# Reading a Binder Interface on AlpA, One Mutation at a Time

The target is the phage transcriptional regulator AlpA.

Target sequence: MTAAQVPSSGQLLYTINDVTALTRISRSTIYEHIAAGRLKVVRIGRAVRITRGELERWISDLEERGGDDIA

Starting binder: MSKKERIRRMLRRFPALRRVLRELLKKGLSEEEIRRRAKKKLNISWAILAEEEGEEDYEDITEEDVDFVLREIRKELQ

Every structure and outcome below is computed by a structure prediction model; none has been tested in the laboratory.

## The far end of helix 3 and the loop beyond

Q: The binder's E51 sits on helix 3 and E56 in the loop that follows. The first variant carries E51F and E56R. How does predicted binding respond?

A: Predicted affinity decreases by a large margin, so the starting design remains the incumbent. There, E51 forms a salt bridge with target R49, and the backbone of E56 hydrogen-bonds to target R46. In the variant the model can no longer place the binder reliably, so no new contacts can be read. A likely reason is charge: the pair swaps two acids for an aromatic ring and a base, beside target arginines. Which mutation does more harm is unresolved.

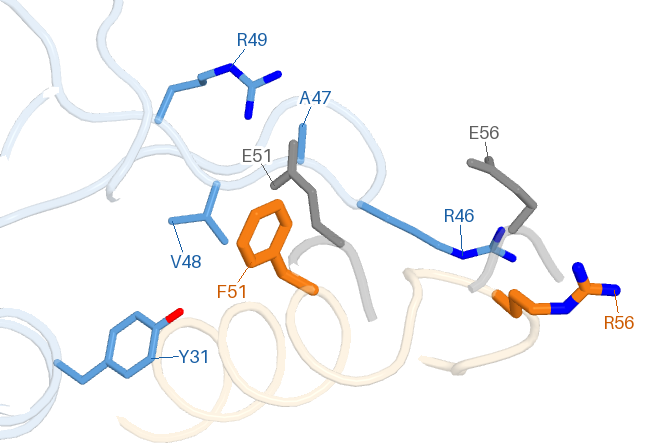
Close-up of E51F and E56R, with the old side chains gray, the new ones orange, and target residues Y31, R46, A47, V48 and R49 blue. Throughout, dashed lines are the polar contacts of just the one model drawn; the text counts only contacts that most of the models share.

## Helices 1 and 2

Q: R13 lies on helix 1 of the binder and A16 on helix 2. What do R13H and A16L do together?

A: Computed binding goes down, and neither mutation is kept. In the incumbent, R13 sits near target R27, positive beside positive, while the small A16 rests against target Y31 and E32. Softening that like-charge pair might be expected to help, yet the variant has no dependable predicted position on the target. One possible reason is size, since leucine is bulkier than alanine and may not fit the space beside Y31 and E32. The test does not separate the two mutations.

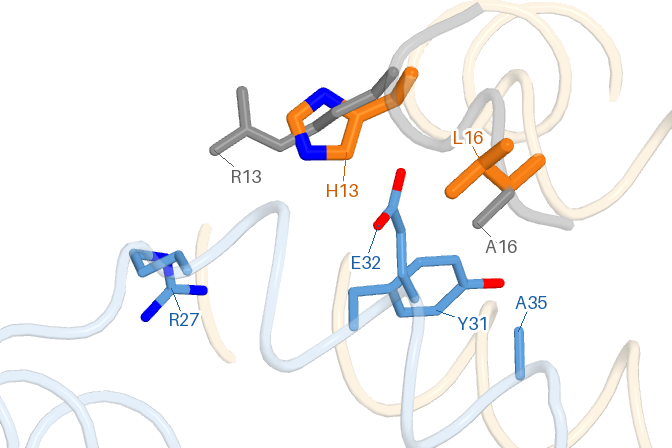
Close-up of A16L and R13H, with target residues R27, Y31, E32 and A35.

## The two loops

Q: F14 is in the loop between helices 1 and 2, and Y58 is in the loop after helix 3. Both are aromatic, and both stay aromatic in F14Y plus Y58W. Which way does the prediction move?

A: Predicted affinity increases, and this variant becomes the incumbent. Residue 14 lies against target Y31 before and after. Y58 touches target R46 alone, whereas W58 lies against both R43 and R46, and its backbone also hydrogen-bonds to R46. The backbone hydrogen bond from E56 to R46 disappears. The larger aromatic surface of tryptophan probably suits the flanks of these arginines, although F14Y may contribute too.

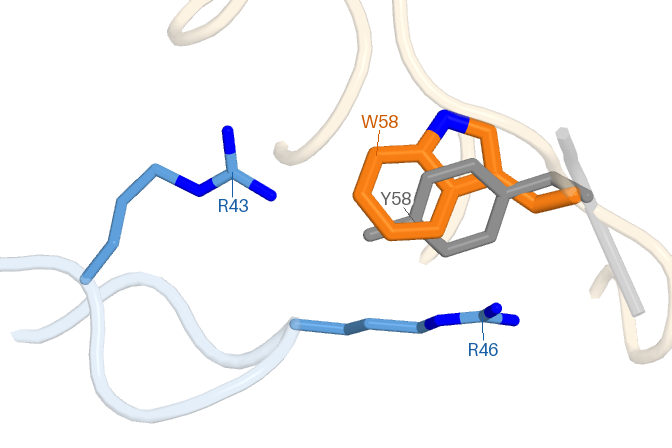
Close-up of Y58W, with target residues R43 and R46.

Q: Next come L25V, on helix 2, and E55I, in the loop after helix 3. In the incumbent neither residue has a steady contact with the target. Does changing them matter?

A: Computed binding is essentially unchanged, so the incumbent stays. V25 is as remote from the target as L25. I55 gains a backbone hydrogen bond to target R46, but W58 gives up its contact with target R43. The gain and the loss may roughly offset each other.

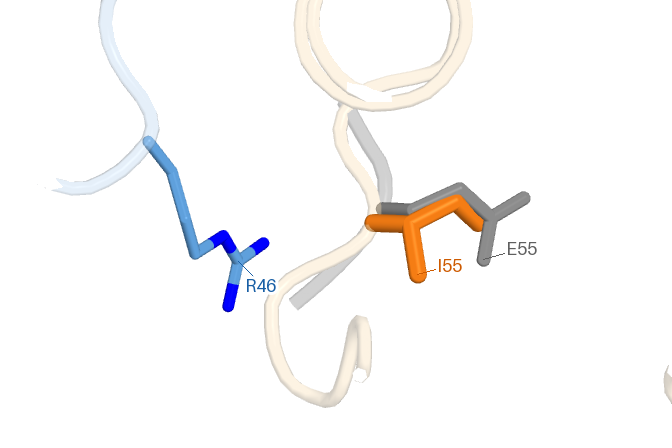
Close-up of E55I, with target residue R46.

## Helix 3 across the target

Q: E51 and its neighbor E52 are both acids on helix 3. What follows from E51S with E52R?

A: Predicted affinity drops sharply, and the incumbent is untouched. Before the change, E51 pairs with target R49, while E52 both lies against target R27 and forms a salt bridge with it. Afterwards the model offers no trustworthy placement. The probable problem is electrostatic: serine has no charge to offer R49, and arginine at 52 would bring a positive charge towards the positive R27. The two effects cannot be told apart here.

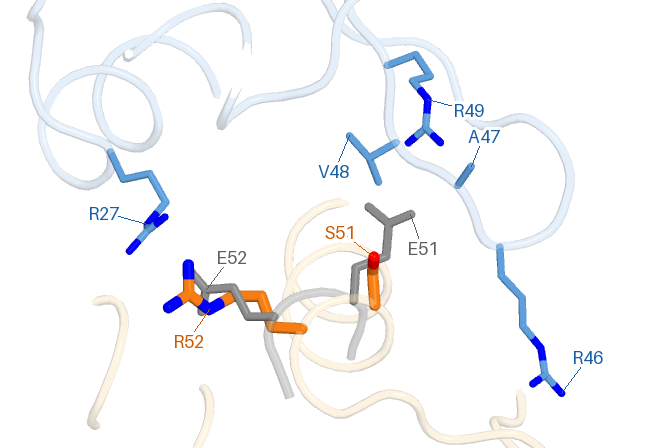
Close-up of E51S and E52R, with target residues R27, R46, A47, V48 and R49.

Q: Y14F returns the first loop to its original phenylalanine, and I48V trims a side chain on helix 3. How does this pair fare?

A: Computed binding goes down, so Y14 and I48 both stay. F14 keeps its contact with target Y31. The clearer change is at 48: the binder's isoleucine lies against target I16, Y31, I34 and V48, whereas valine keeps only I16 and V48. W58 also loses its contact with target R43. Valine, being smaller, may simply cover less of this greasy patch, though a contribution from losing the tyrosine hydroxyl is not excluded.

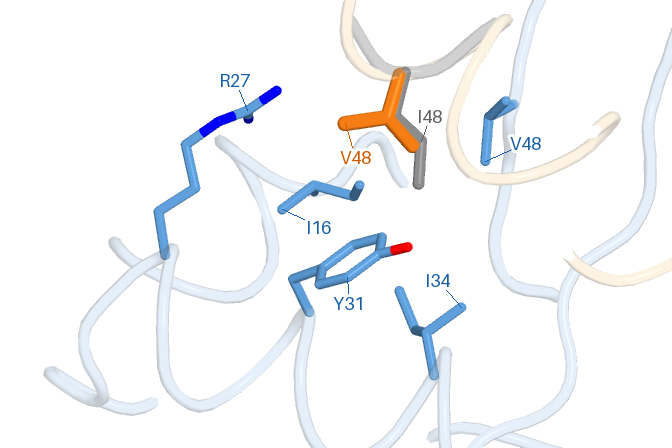
Close-up of I48V, with target residues I16, R27, Y31, I34 and V48.

Q: K39 and L49 are on helix 3 too, but neither has a steady contact with the target. What does K39L with L49F do?

A: Predicted affinity increases, and both mutations join the incumbent. The contacts do not explain it. L39 and F49 still have no steady contact with the target, and the one listed change is a loss, W58 moving off target R43. An effect inside the binder itself is conceivable, but nothing here demonstrates it.

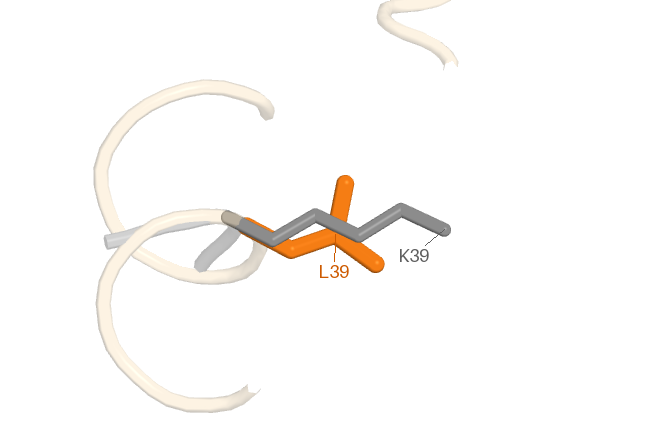
Close-up of K39L, where no target residue is close enough to be drawn.

Q: Now E52I makes a helix 3 acid greasy, while E56D shortens an acid in the loop. What happens?

A: Computed binding goes down steeply, and the incumbent keeps both glutamates. I52 still lies against target R27, but the salt bridge is gone. At 56, the backbone hydrogen bond to target R46 is lost, and elsewhere D60 drops its salt bridge with target R43. I44 does pick up contact with R43, evidently not enough to compensate. An uncharged side chain facing R27 is a plausible cause, with the share due to E56D unknown.

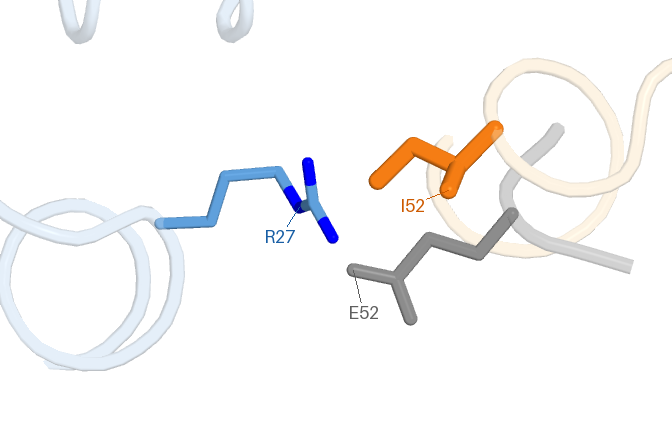
Close-up of E52I, with target residue R27.

Q: The binder's N43, on helix 3, is changed alone: N43I. Does a greasy residue do as well as a polar one here?

A: No: predicted affinity decreases, and N43 stays. In the incumbent, the backbone of N43 hydrogen-bonds to the target's own residue 43, an arginine. With isoleucine that bond is gone and only a faint touch on R43 remains, even though I44 newly lies against the same arginine. A greasy side chain is probably a poorer neighbor than a polar one for a charged group.

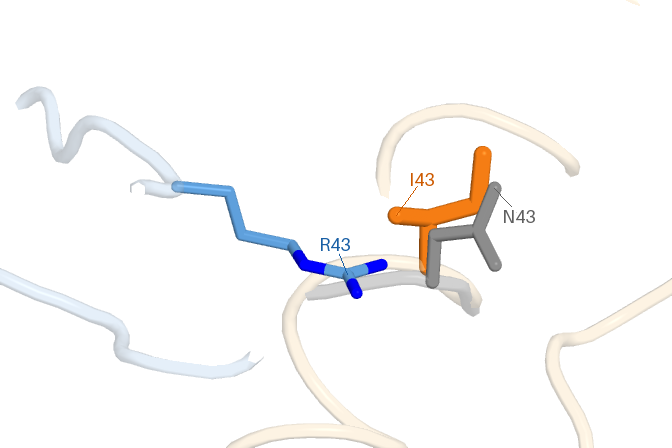
Close-up of N43I, with target residue R43.

Q: E52D, also tested alone, keeps the negative charge and shortens the side chain that carries it. Is shorter better or worse?

A: Predicted affinity increases, and D52 enters the incumbent. D52 keeps the salt bridge with target R27 but gives up the broader contact that glutamate makes. Around it, E51 now pairs with R27 as well, and I44 gains contact with target R43. There are losses too: A16 leaves target Y31, and R19 loses its salt bridge with target E32. The shorter acid may let both neighboring acids share one arginine. Because this mutation stands alone, the predicted gain belongs to it.

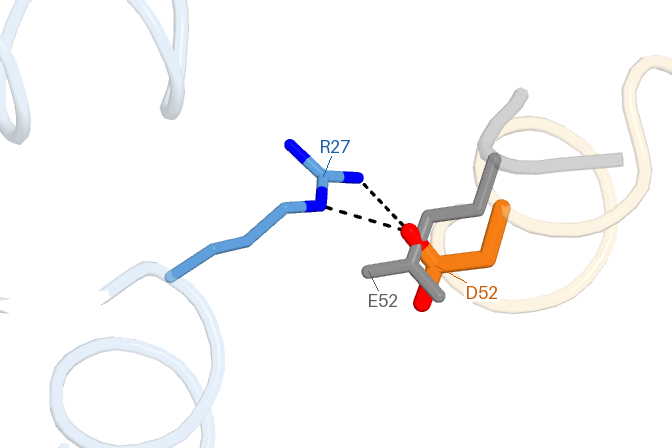
Close-up of E52D, with target residue R27.

## Around the target's arginines

Q: E56T replaces the loop acid with a small polar residue, and K75R swaps one base for another on helix 4. What changes?

A: Computed binding stays about level, and neither mutation is adopted. In this incumbent E56 makes only slight contact with target R46, and T56 does the same. Residue 75 is away from the target in both versions. With so little at stake at either position, a flat result is unsurprising.

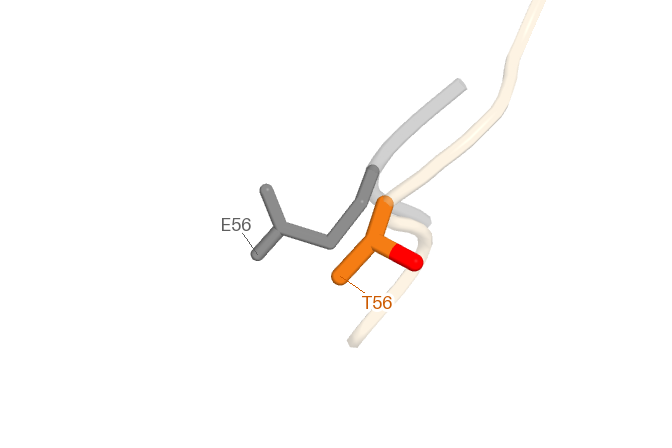
Close-up of E56T, where no target residue is close enough to be drawn.

Q: On helix 3, A47G removes a methyl group and E51A removes a charge. How do they fare as a pair?

A: Predicted affinity falls by a wide margin, and the incumbent holds. A47 lies against target R43, whereas G47 makes only weak contact with target R46 and V48. E51 loses its salt bridge with target R27, and A51 finds no steady partner. Losing a negative charge opposite an arginine is a likely contributor, but the glycine may matter as well.

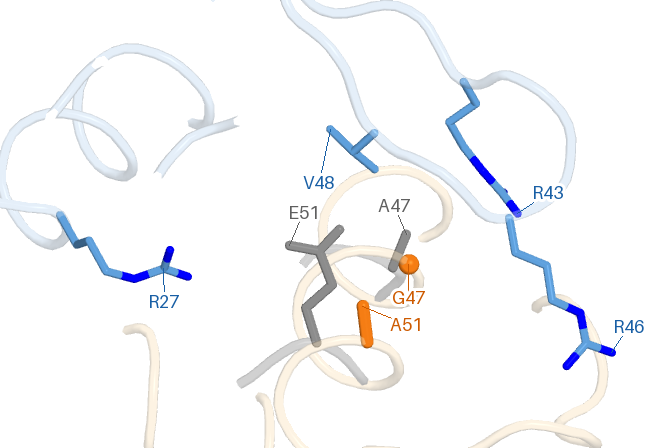
Close-up of A47G and E51A, with target residues R27, R43, R46 and V48.

## Position 17 on helix 2

Q: L17 touches target Y31 and A35 only lightly. L17V, made alone, is a modest trim. Is the effect modest too?

A: Far from it: computed binding goes down a great deal, and L17 stays. V17 retains a slight touch on A35 and loses Y31. The wider interface shifts as well. I44 and A47 leave target R43, and E51 trades R27 for R49, while R19 and D60 gain salt bridges with target E32 and R46. Valine may be too small to hold the helices in their earlier arrangement.

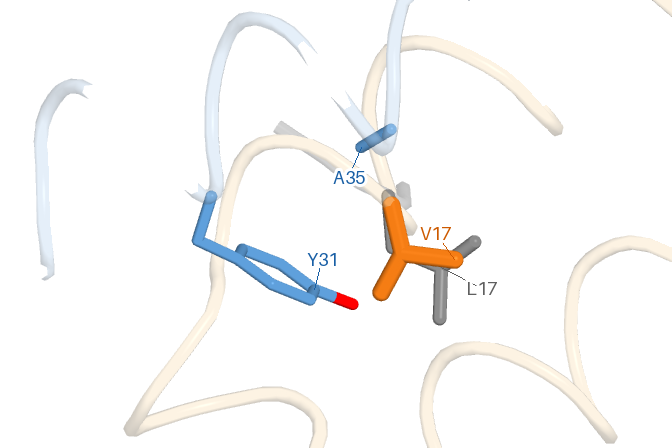
Close-up of L17V, with target residues Y31 and A35.

Q: If smaller is one direction, L17W is the other. What does a much larger side chain do on its own?

A: Predicted affinity again decreases greatly, leaving the incumbent in place. W17 makes more contact locally, lying against target I34 and A35. Elsewhere, I44 loses R43, I48 loses I34, and E51 loses its salt bridge with R27; R19 gains one with E32. The bulky ring probably displaces its surroundings, so a fuller local contact does not mean a better predicted interface.

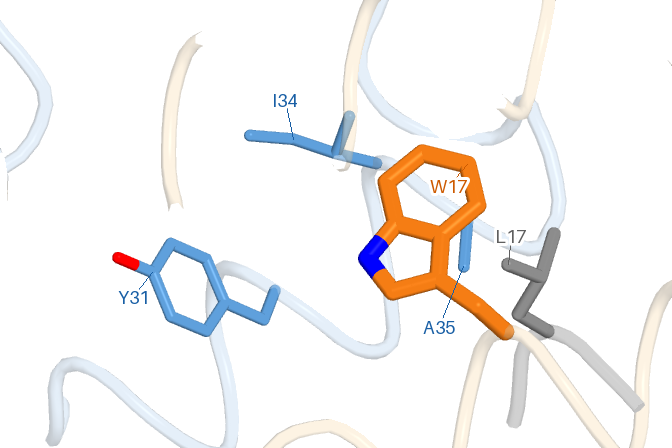
Close-up of L17W, with target residues Y31, I34 and A35.

Q: L17F is intermediate in size between those two extremes and comes with E56M in the loop. Where does this variant land?

A: Computed binding drops heavily here too, and neither mutation is carried forward. F17 lies against target A35, but S45 loses both its hydrogen bond and its contact with target Y31, and I44 leaves R43. M56 has no steady contact. E51 and D52 find new partners in R49 and Y31, without rescuing the prediction. Phenylalanine, like tryptophan, may be too bulky here, though E56M clouds the comparison.

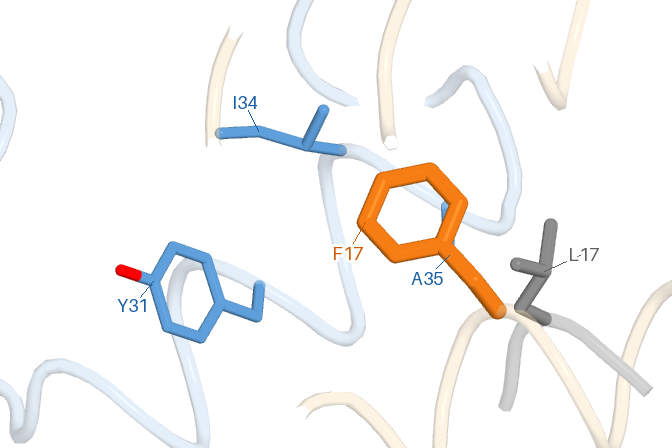
Close-up of L17F, with target residues Y31, I34 and A35.

## Helix 3 against V41 and R43

Q: I44K and A47D put opposite charges on helix 3, where the incumbent has two greasy residues. What does the model predict?

A: A large fall in predicted affinity, so I44 and A47 remain. I44 lies against target V41 and R43, and A47 against R43. With both changed, the predicted placement is no longer reliable. Lysine is a doubtful match for greasy V41 and positive R43. Aspartate might have been expected to attract R43, but the pair offers no sign of a benefit.

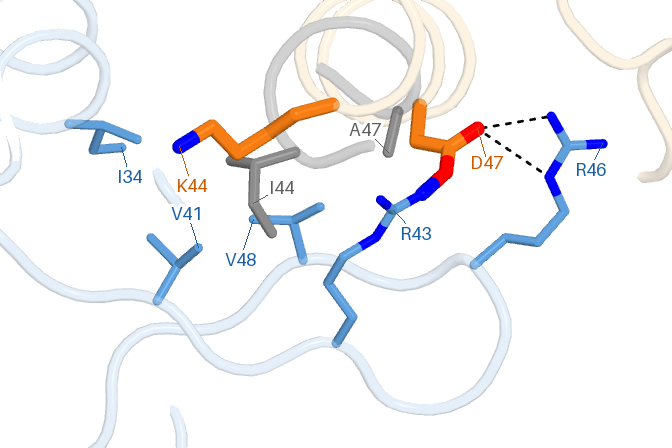
Close-up of I44K and A47D, with target residues I34, V41, R43, R46 and V48.

## The whole interface

The best design is the E52D variant, which also carries F14Y, Y58W, K39L and L49F. Its predicted affinity is far higher than that of the starting design.

Final binder: MSKKERIRRMLRRYPALRRVLRELLKKGLSEEEIRRRALKKLNISWAIFAEDEGEEDWEDITEEDVDFVLREIRKELQ

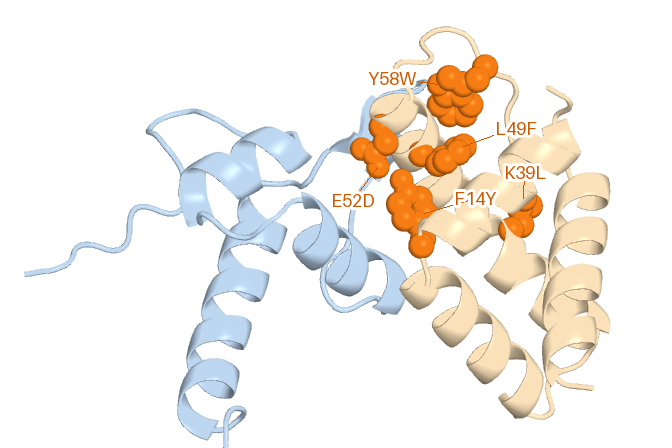
The whole final complex, target pale blue and binder pale orange, with the side chains that differ from the start as orange spheres.

## What this target wants from a binder

The predictions favor a greasy core flanked by acids. Around target I16, Y31, I34 and V48, the binder's I48 supplies the core, and the one trim to valine, made alongside Y14F, does worse. S45 hydrogen-bonds to Y31, Y14 lies against it, V20 covers A35, and K41 hydrogen-bonds to the backbone of A35. Position 17 favors leucine: valine and tryptophan each fail alone in the predictions, and phenylalanine fares no better in company.

Target R27 calls for negative charge. Aspartate at 52 is the best supported choice, having been tested alone, and E51 appears to help, since every variant that removes it does far worse, though always with a second mutation. Near target R43 and R46, the predictions favor W58, with D57 and D60 supplying acids. N43 is better left polar, and I44 and A47 are better left uncharged, at least as a pair. Position 56 looks more forgiving, as threonine is tolerated there.

What to avoid is positive or greasy replacements for the acids facing arginines, and resizing L17. Contacts are not the whole story, either: K39L with L49F improves the prediction without touching the target, and W17 gains local contact while the predicted binding gets worse.